This site, on a putative Nudix hydrolase (a putative ADP-ribose pyrophosphatase) from Hyphomicrobiales, poses a mixed chemical problem. It is mostly loops, where small nonpolar side chains and exposed backbone lie among charges. A binder has to cover the greasy patches without stranding the polar groups.

Target sequence: MIDQHQRPYLASYCMLRVNDSILLQRRFNTGYLDGLWALPSGHVNTGEDAISAASRELREETGLVVKPDAWRFVCAMHRQTDRTIIDLFFATDVFAGEPKIRERDKSDGLEFFPLDTLPRELAGYVGVAIRCLLGQALPQGSFYMEGWG

Starting 90-residue minibinder: NMEFLKRRVEAILSVLIDILREQGNHEAAEAFKRMMEDPKVDEYAEEQIELLEKIFPEIDEKDKEIVGDILDQLKSFYEQRKEVRRRANQ

Modelled complex:
């Protein structure tokens, strides 16, 4: 039975920008975009707001602590993959702690990359989010759609 | 520059204050808060490090890693600042 209304997944993405570099995380053994650099991220839990989820996922995956009030909104995406998802991207230039790979069964790289020399093996929609972070105009502003077709 | 560095220290201290309050060390939390809110926060570098080193043995085991990272971040931040000032005087 086709549902009349979407029930999309909701995910929060963490864009840590320090100087002219951004923290990227390489996907490993996840079954989705493995070998590509992406961002610390994850689904928003029941009873949790999206900004709190960004802080939680960042700490779980990297050990870094960013308080919710330090995040700033960058953009949103409505993507159709094997599922329908709304992605919310938040950025900050402050954090406590040292970055560590905390989920080695799902990631094998965690590095700051200069924004002018991003890795070629970058997830495509993450590249779009980085362009939004840098102030690049997109056709719908701070909103991007992918996979609808 | 000095504004970015100040924001960075304040963010680190804010996390530390939350940890101290959660474990009931309100005296230390308030001391860090007063230092963080002082317009001359940079003048408290040695006090911040000394206090944190003093209380570190009392930090709950679950928080020792992040608090240890915070201590290292504070030391690194203030050492970089000393080096910048030293080069500017040459």
């Amino acid at each position: 039975m086709i549902d009349q209304h979407q029930r999309p997944y909701l995910a929060s993405y963490c864009m840590l920008r320090v100087n002219d570099s951004i923290l990227l995380q390489r996907r490993f053994n996840t079954g989705y975009l493995d070998g590509l650099w992406a961002l610390p991220s994850g689904h928003v839990n029941t009873g949790e707001d999206a900004i709190s989820a960004a802080s939680r996922e960042l700490r779980e995956e990297t050990g870094l602590v960013v308080k919710p009030d330090a995040w700033r909104f960058v953009c949103a995406m409505h993507r159709q993959t094997d599922r329908t998802i709304i992605d919310l991207f938040f950025a900050t230039d402050v954090f406590a702690g040292e970055p560590k790979i905390r989920e080695r069964d799902k990631s094998d790289g965690l590095e700051f990359f200069p924004l002018d020399t991003l890795p070629r093996e970058l997830a495509g929609y993450v590249g779009v989010a980085i362009r939004c972070l840098l102030g690049q105009a997109l056709p719908q502003g701070s909103f991007y759609m992918e996979g609808w077709g | 520059n000095m504004e970015f560095l100040k924001r960075r220290v304040e963010a680190i201290l804010s996390v530390l204050i939350d940890i101290l309050r959660e474990q009931g060390n309100h005296e230390a939390a308030e001391a860090f808060k007063r230092m963080m809110e002082d317009p001359k926060v940079d003048e408290y570098a040695e006090e911040q490090i000394e206090l944190l080193e003093k209380i570190f043995p009392e930090i709950d085991e679950k928080d020792k890693e992040i608090v240890g990272d915070i201590l290292d971040q504070l030391k690194s931040f203030y050492e970089q600042r000393k080096e910048v000032r030293r080069r500017a005087n040459q």

Nothing here was tested at the bench: all structures and effects on binding are computed. The binder meets the target with helices 1 and 4, and each design is compared with its parent, the best design so far.

What happens to binding in the F4Y+E10R design?

Result: It is predicted to rise, and both swaps carry forward. On helix 1, tyrosine keeps phenylalanine's contact with the target's D93 and adds a hydrogen bond to its backbone. Position 10 has no lasting contact either way, so the new bond is a plausible cause, though neither swap is tested alone.

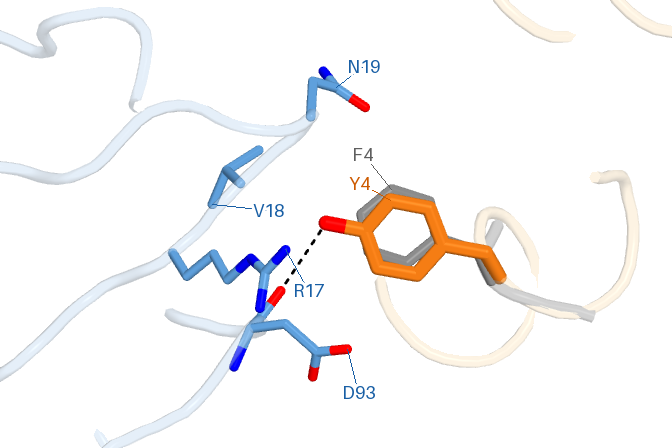
F4Y near the target's V18, N19 and D93, with the old side chain gray, the new one orange and target residues blue. These views use one predicted model apiece and draw its polar contacts as dashes; the text goes by what most predictions agree on, which may be fewer bonds.

If we introduce Q73F, should we expect the binder to improve?

Result: No, expect a decline. On helix 4, Q73 lies against the target's A96 and G97 and hydrogen-bonds to the backbone of F95 and G97. A phenyl ring cannot make those bonds and loses touch with the loop. New contacts elsewhere apparently fail to compensate.

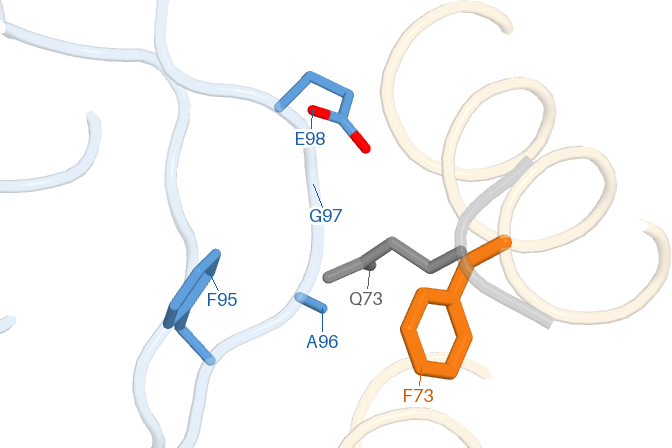
Q73F beside target residues F95 to E98.

If we make S14Q, do we lose affinity?

Result: Yes, predicted affinity falls. The short serine on helix 1 hydrogen-bonds to the target's K67. Glutamine merely rests against that lysine, perhaps because its polar end reaches too far.

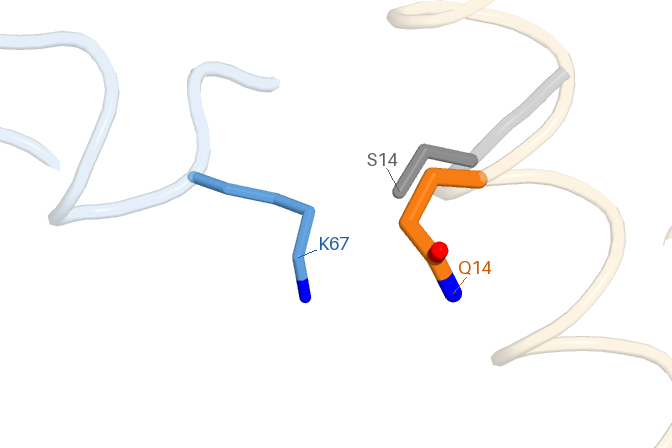
S14Q beside the target's K67.

Does I66Y+I70V affect how the binder binds?

Result: It seems to: modelled binding weakens sharply. In the parent, both helix 4 isoleucines cover the target's A96, and I66 also meets its V65. Enlarging one while trimming the other may spoil that fit, but the variant cannot be placed reliably enough to tell.

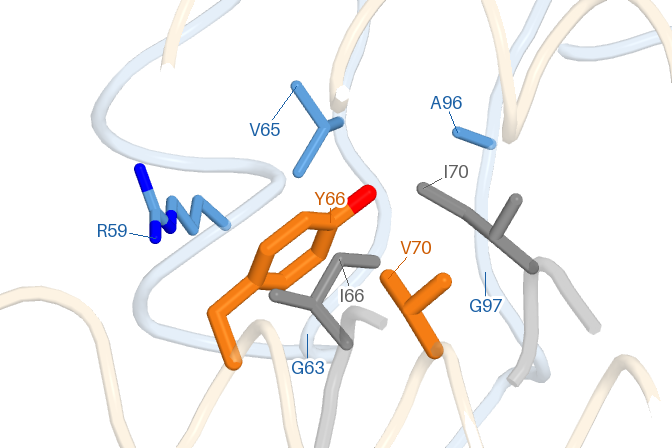
I66Y+I70V near the target's V65 and A96.

What happens to binding with Y4N+D69Y?

Result: It is predicted to drop steeply. N4 loses tyrosine's hold on the target's D93. On helix 4, Y69 trades a salt bridge with the target's K100 for a hydrogen bond and gives up the bond to E98's backbone. Losses on both helices probably contribute.

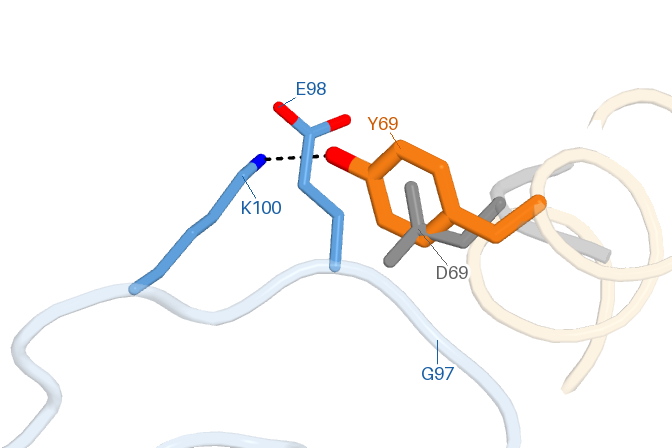
D69Y beside the target's G97, E98 and K100.

Should we expect V15F+Q73Y to improve the binder?

Result: No, expect a large decline. The parent's V15, on helix 1, nestles among the target's V65, K67 and A96, while Q73 bonds to loop backbone. Two aromatic rings may crowd these spots, though the predicted arrangement is too uncertain to show it.

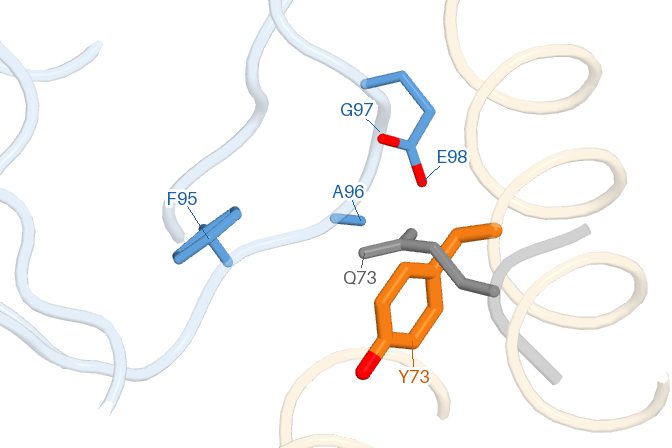
Q73Y beside target residues F95 to E98.

Do we lose affinity with Y4D+I66Q?

Result: Yes, computed affinity falls a long way. D4 loses contact with the target's D93, plausibly through repulsion between acids. Polar Q66 only grazes the target's V65, where isoleucine made a nonpolar contact, and the binder's D69 loses its backbone bond to the target's E98.

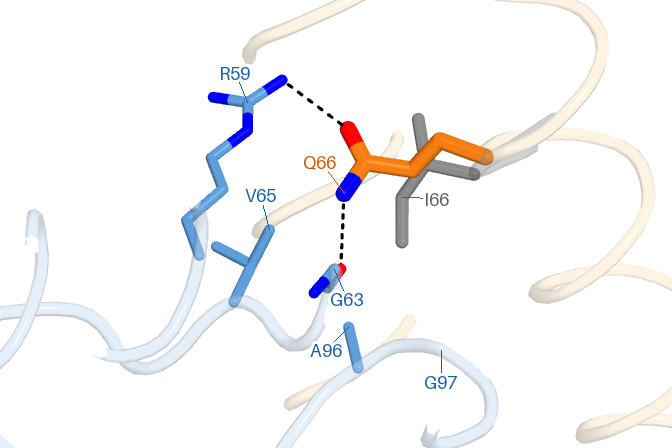
I66Q near the target's R59, G63 and V65.

Does D18E+Q73V make a difference to binding?

Result: It seems to: predicted binding is much weaker. D18E lengthens a helix 1 acid that pairs with the target's K67, and Q73V removes an amide that bonds to target backbone. No trustworthy placement emerges, so contacts cannot apportion the blame.

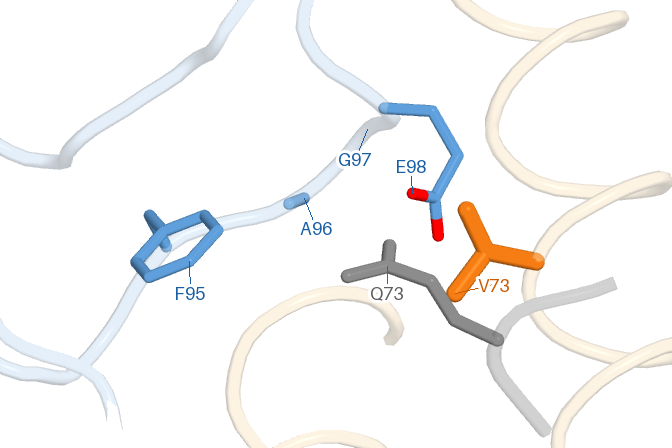
Q73V beside target residues F95 to E98.

What happens to binding in the I12V design?

Result: It is predicted to go up, and V12 joins the parent. Both side chains reach from helix 1 to the target's A96, so the contacts do not explain the gain. Valine, one carbon smaller, may simply fit more comfortably.

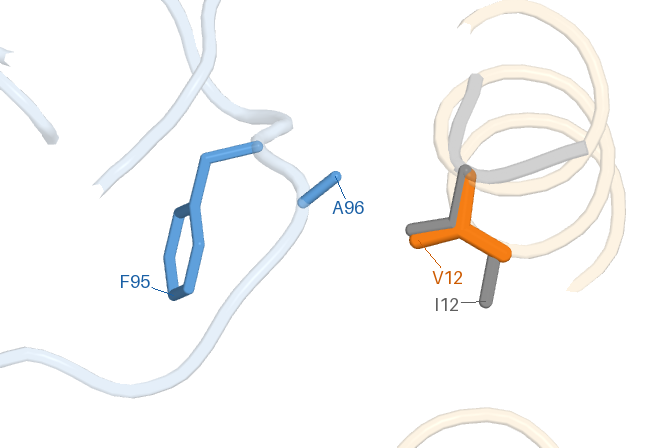
I12V near the target's F95 and A96.

If we introduce R7Y+S14D, should the binder improve?

Result: No, expect a steep decline. On helix 1, Y7 touches the target's V94 but replaces arginine's salt bridge to D93 with a hydrogen bond. D14 gains a salt bridge to the target's K67, while the binder's I66 leaves the target's A96. One charge pair apparently cannot stand in for another, though either swap could be responsible.

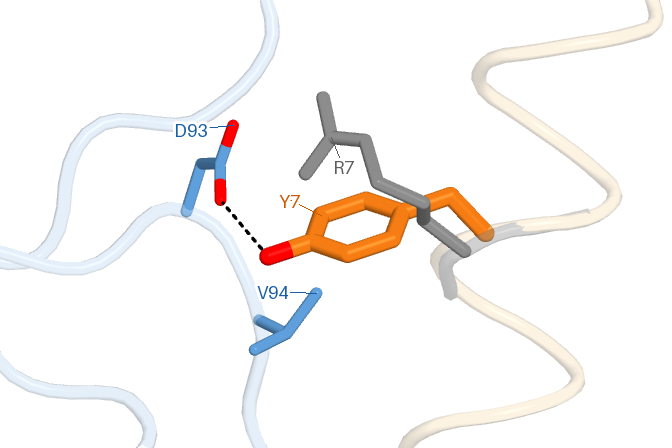
R7Y beside the target's D93 and V94.

If we make I66Y+D72E, do we lose affinity?

Result: Yes, predicted affinity falls sharply. Y66 gains a hydrogen bond to the target's A96 backbone, but its binder neighbours E65, D69 and I70 each lose a contact, suggesting that the ring displaces helix 4. On that same helix, position 72 loses only a glancing touch with the target's E98.

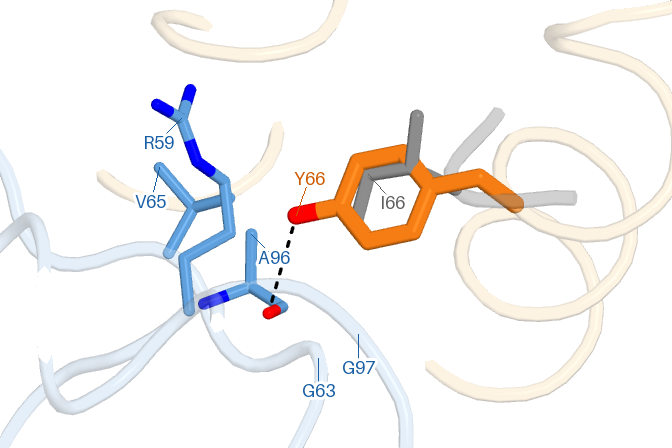
I66Y near the target's V65, A96 and G97.

Does I66L+Y78K affect binding?

Result: It seems to: modelled binding improves, and both swaps are kept. Leucine stays against the target's V65 but no longer reaches A96. Position 78, farther along helix 4, has no persistent contact before or after. The contacts offer no clear explanation, and neither swap can take sole credit.

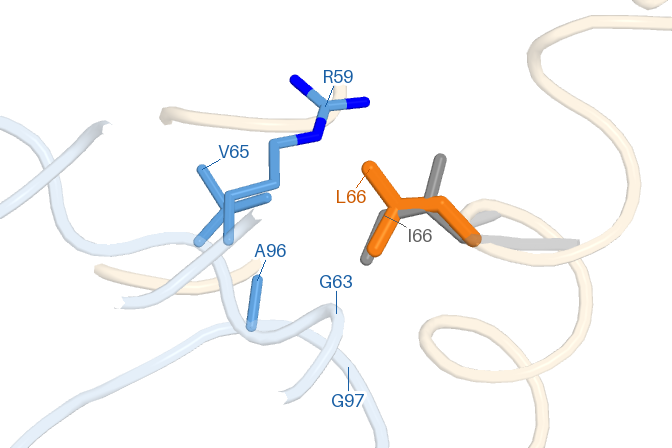
I66L near the target's V65 and A96.

What does R8F+V12M do to binding?

Result: It is predicted to go down. On helix 1, R8 only brushes the target, whereas F8 lies against its V18, V94 and F95. M12 still meets the target's A96. Added contact does not pay here, perhaps because the extra bulk fits poorly.

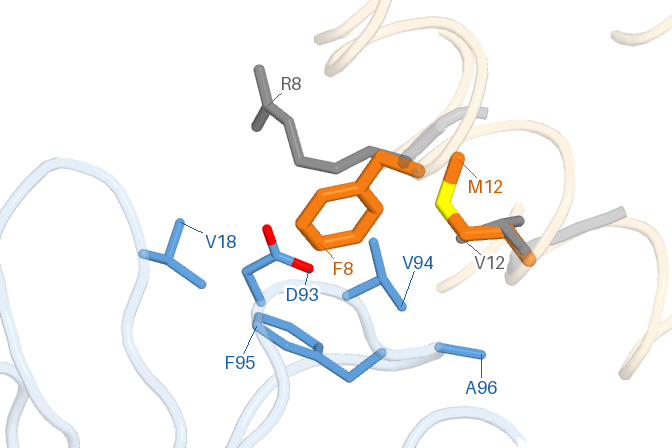
R8F+V12M near the target's V18, V94, F95 and A96.

Should we expect an improvement from Q73H?

Result: No, expect weaker binding. Histidine keeps the contacts with the target's A96 and G97, including the G97 backbone bond, but loses the bond to F95. Its rigid ring may suit this loop less well than a flexible amide.

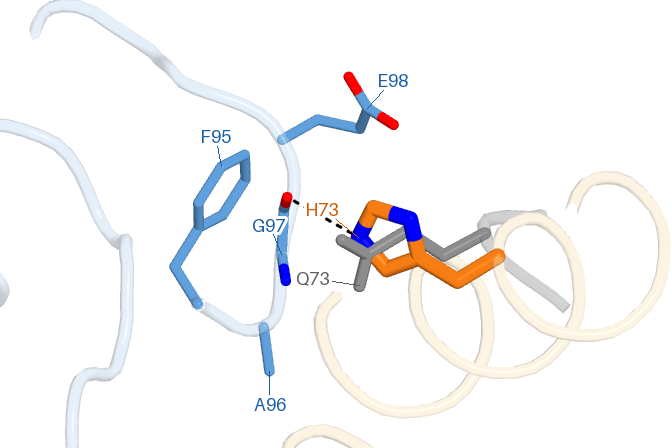
Q73H beside target residues F95 to E98.

Does Y4V+Q73R cost us affinity?

Result: Yes, a large loss is predicted. V4 has neither the reach nor the hydroxyl to engage the target's D93. R73 keeps the bond to the target's G97, loses the one to F95 and forms a salt bridge with E98, which apparently cannot rescue the pair.

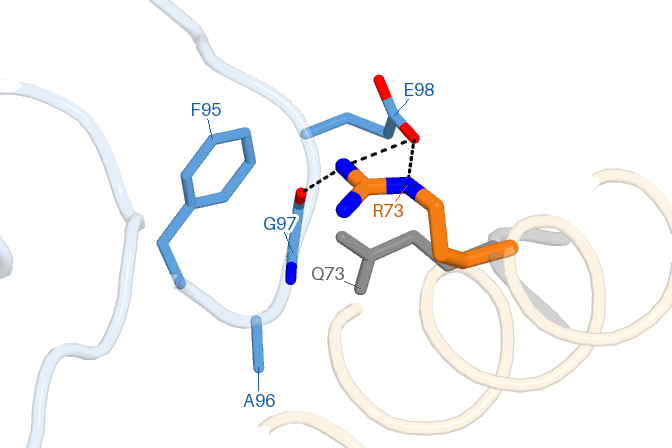
Q73R beside target residues F95 to E98.

Does V12E+E65A change how the binder binds?

Result: It seems to: computed binding weakens greatly. E12 bonds to the target's G97 backbone but brings a charge against nonpolar A96. On helix 4, A65 gives up the contact with the target's K100 and the salt bridge with R102. The binder's Y4 and D69 also lose their backbone bonds, suggesting a wider disturbance.

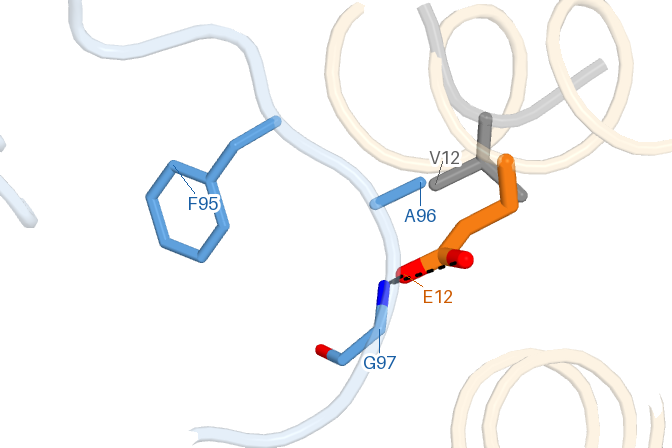
V12E near the target's F95, A96 and G97.

What happens to binding with D72K?

Result: It is predicted to stay put, and the parent keeps D72. That aspartate sits near the target's E98, another acid. Lysine removes the like-charge pairing and leans against E98, so the repulsion probably costs little to begin with.

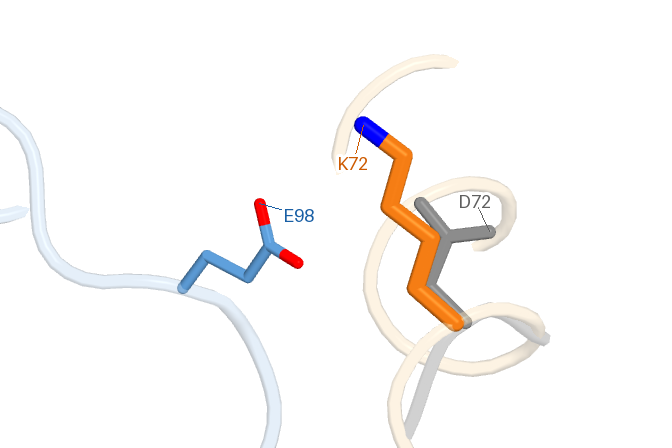
D72K beside the target's E98.

If we introduce Q73N, should we expect the binder to improve?

Result: No, expect no meaningful change, so Q73 stays. The shorter amide keeps the bond to the target's G97 backbone and gains one to E98, while losing F95 and A96. The F95 bond thus looks replaceable, and histidine's decline may reflect its ring more than that missing bond.

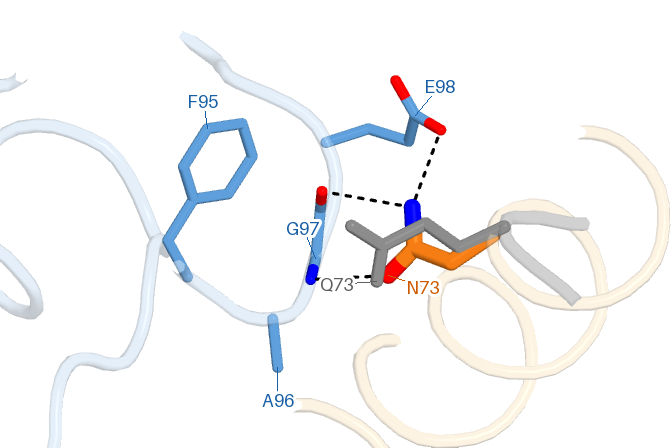
Q73N beside target residues F95 to E98.

The best design overall carries F4Y+E10R+I12V+I66L+Y78K. It is predicted to bind far better than the start, and its interface is modelled with confidence.

Final sequence: NMEYLKRRVRAVLSVLIDILREQGNHEAAEAFKRMMEDPKVDEYAEEQIELLEKIFPEIDEKDKELVGDILDQLKSFKEQRKEVRRRANQ

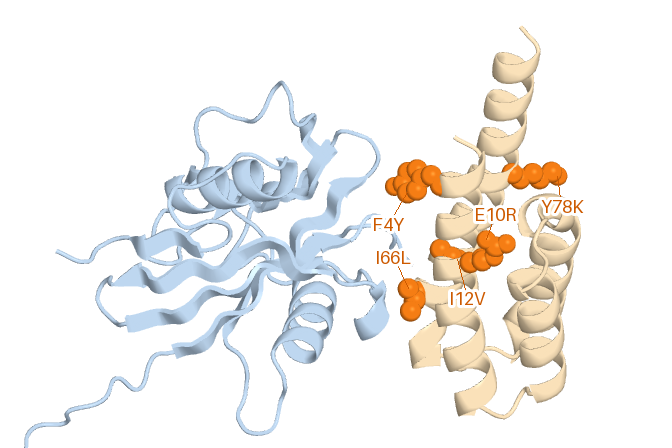
The whole final complex, with the target pale blue, the binder pale orange and side chains that differ from the start as orange spheres.

For this target, the predictions favor a compact nonpolar centre: the binder's A11, V12, V15, L66 and I70 over the target's V65, V94 and A96. Around it they favor side chains that bond to exposed target backbone, with tyrosine at binder position 4 for D93, aspartate at 69 for E98, and glutamine or asparagine at 73 for G97.

At the rim, the best design pairs its R7 with the target's D93, its S14 and D18 with K67, its D69 with K100 and its E65 with R102. Most of these positions change only in paired swaps, so their separate worth is uncertain, while the charge at 72 seems to matter little. The predictions argue against bulky or polar side chains in the centre, rings at 73 and small replacements for Y4, even when the variant picks up a new contact.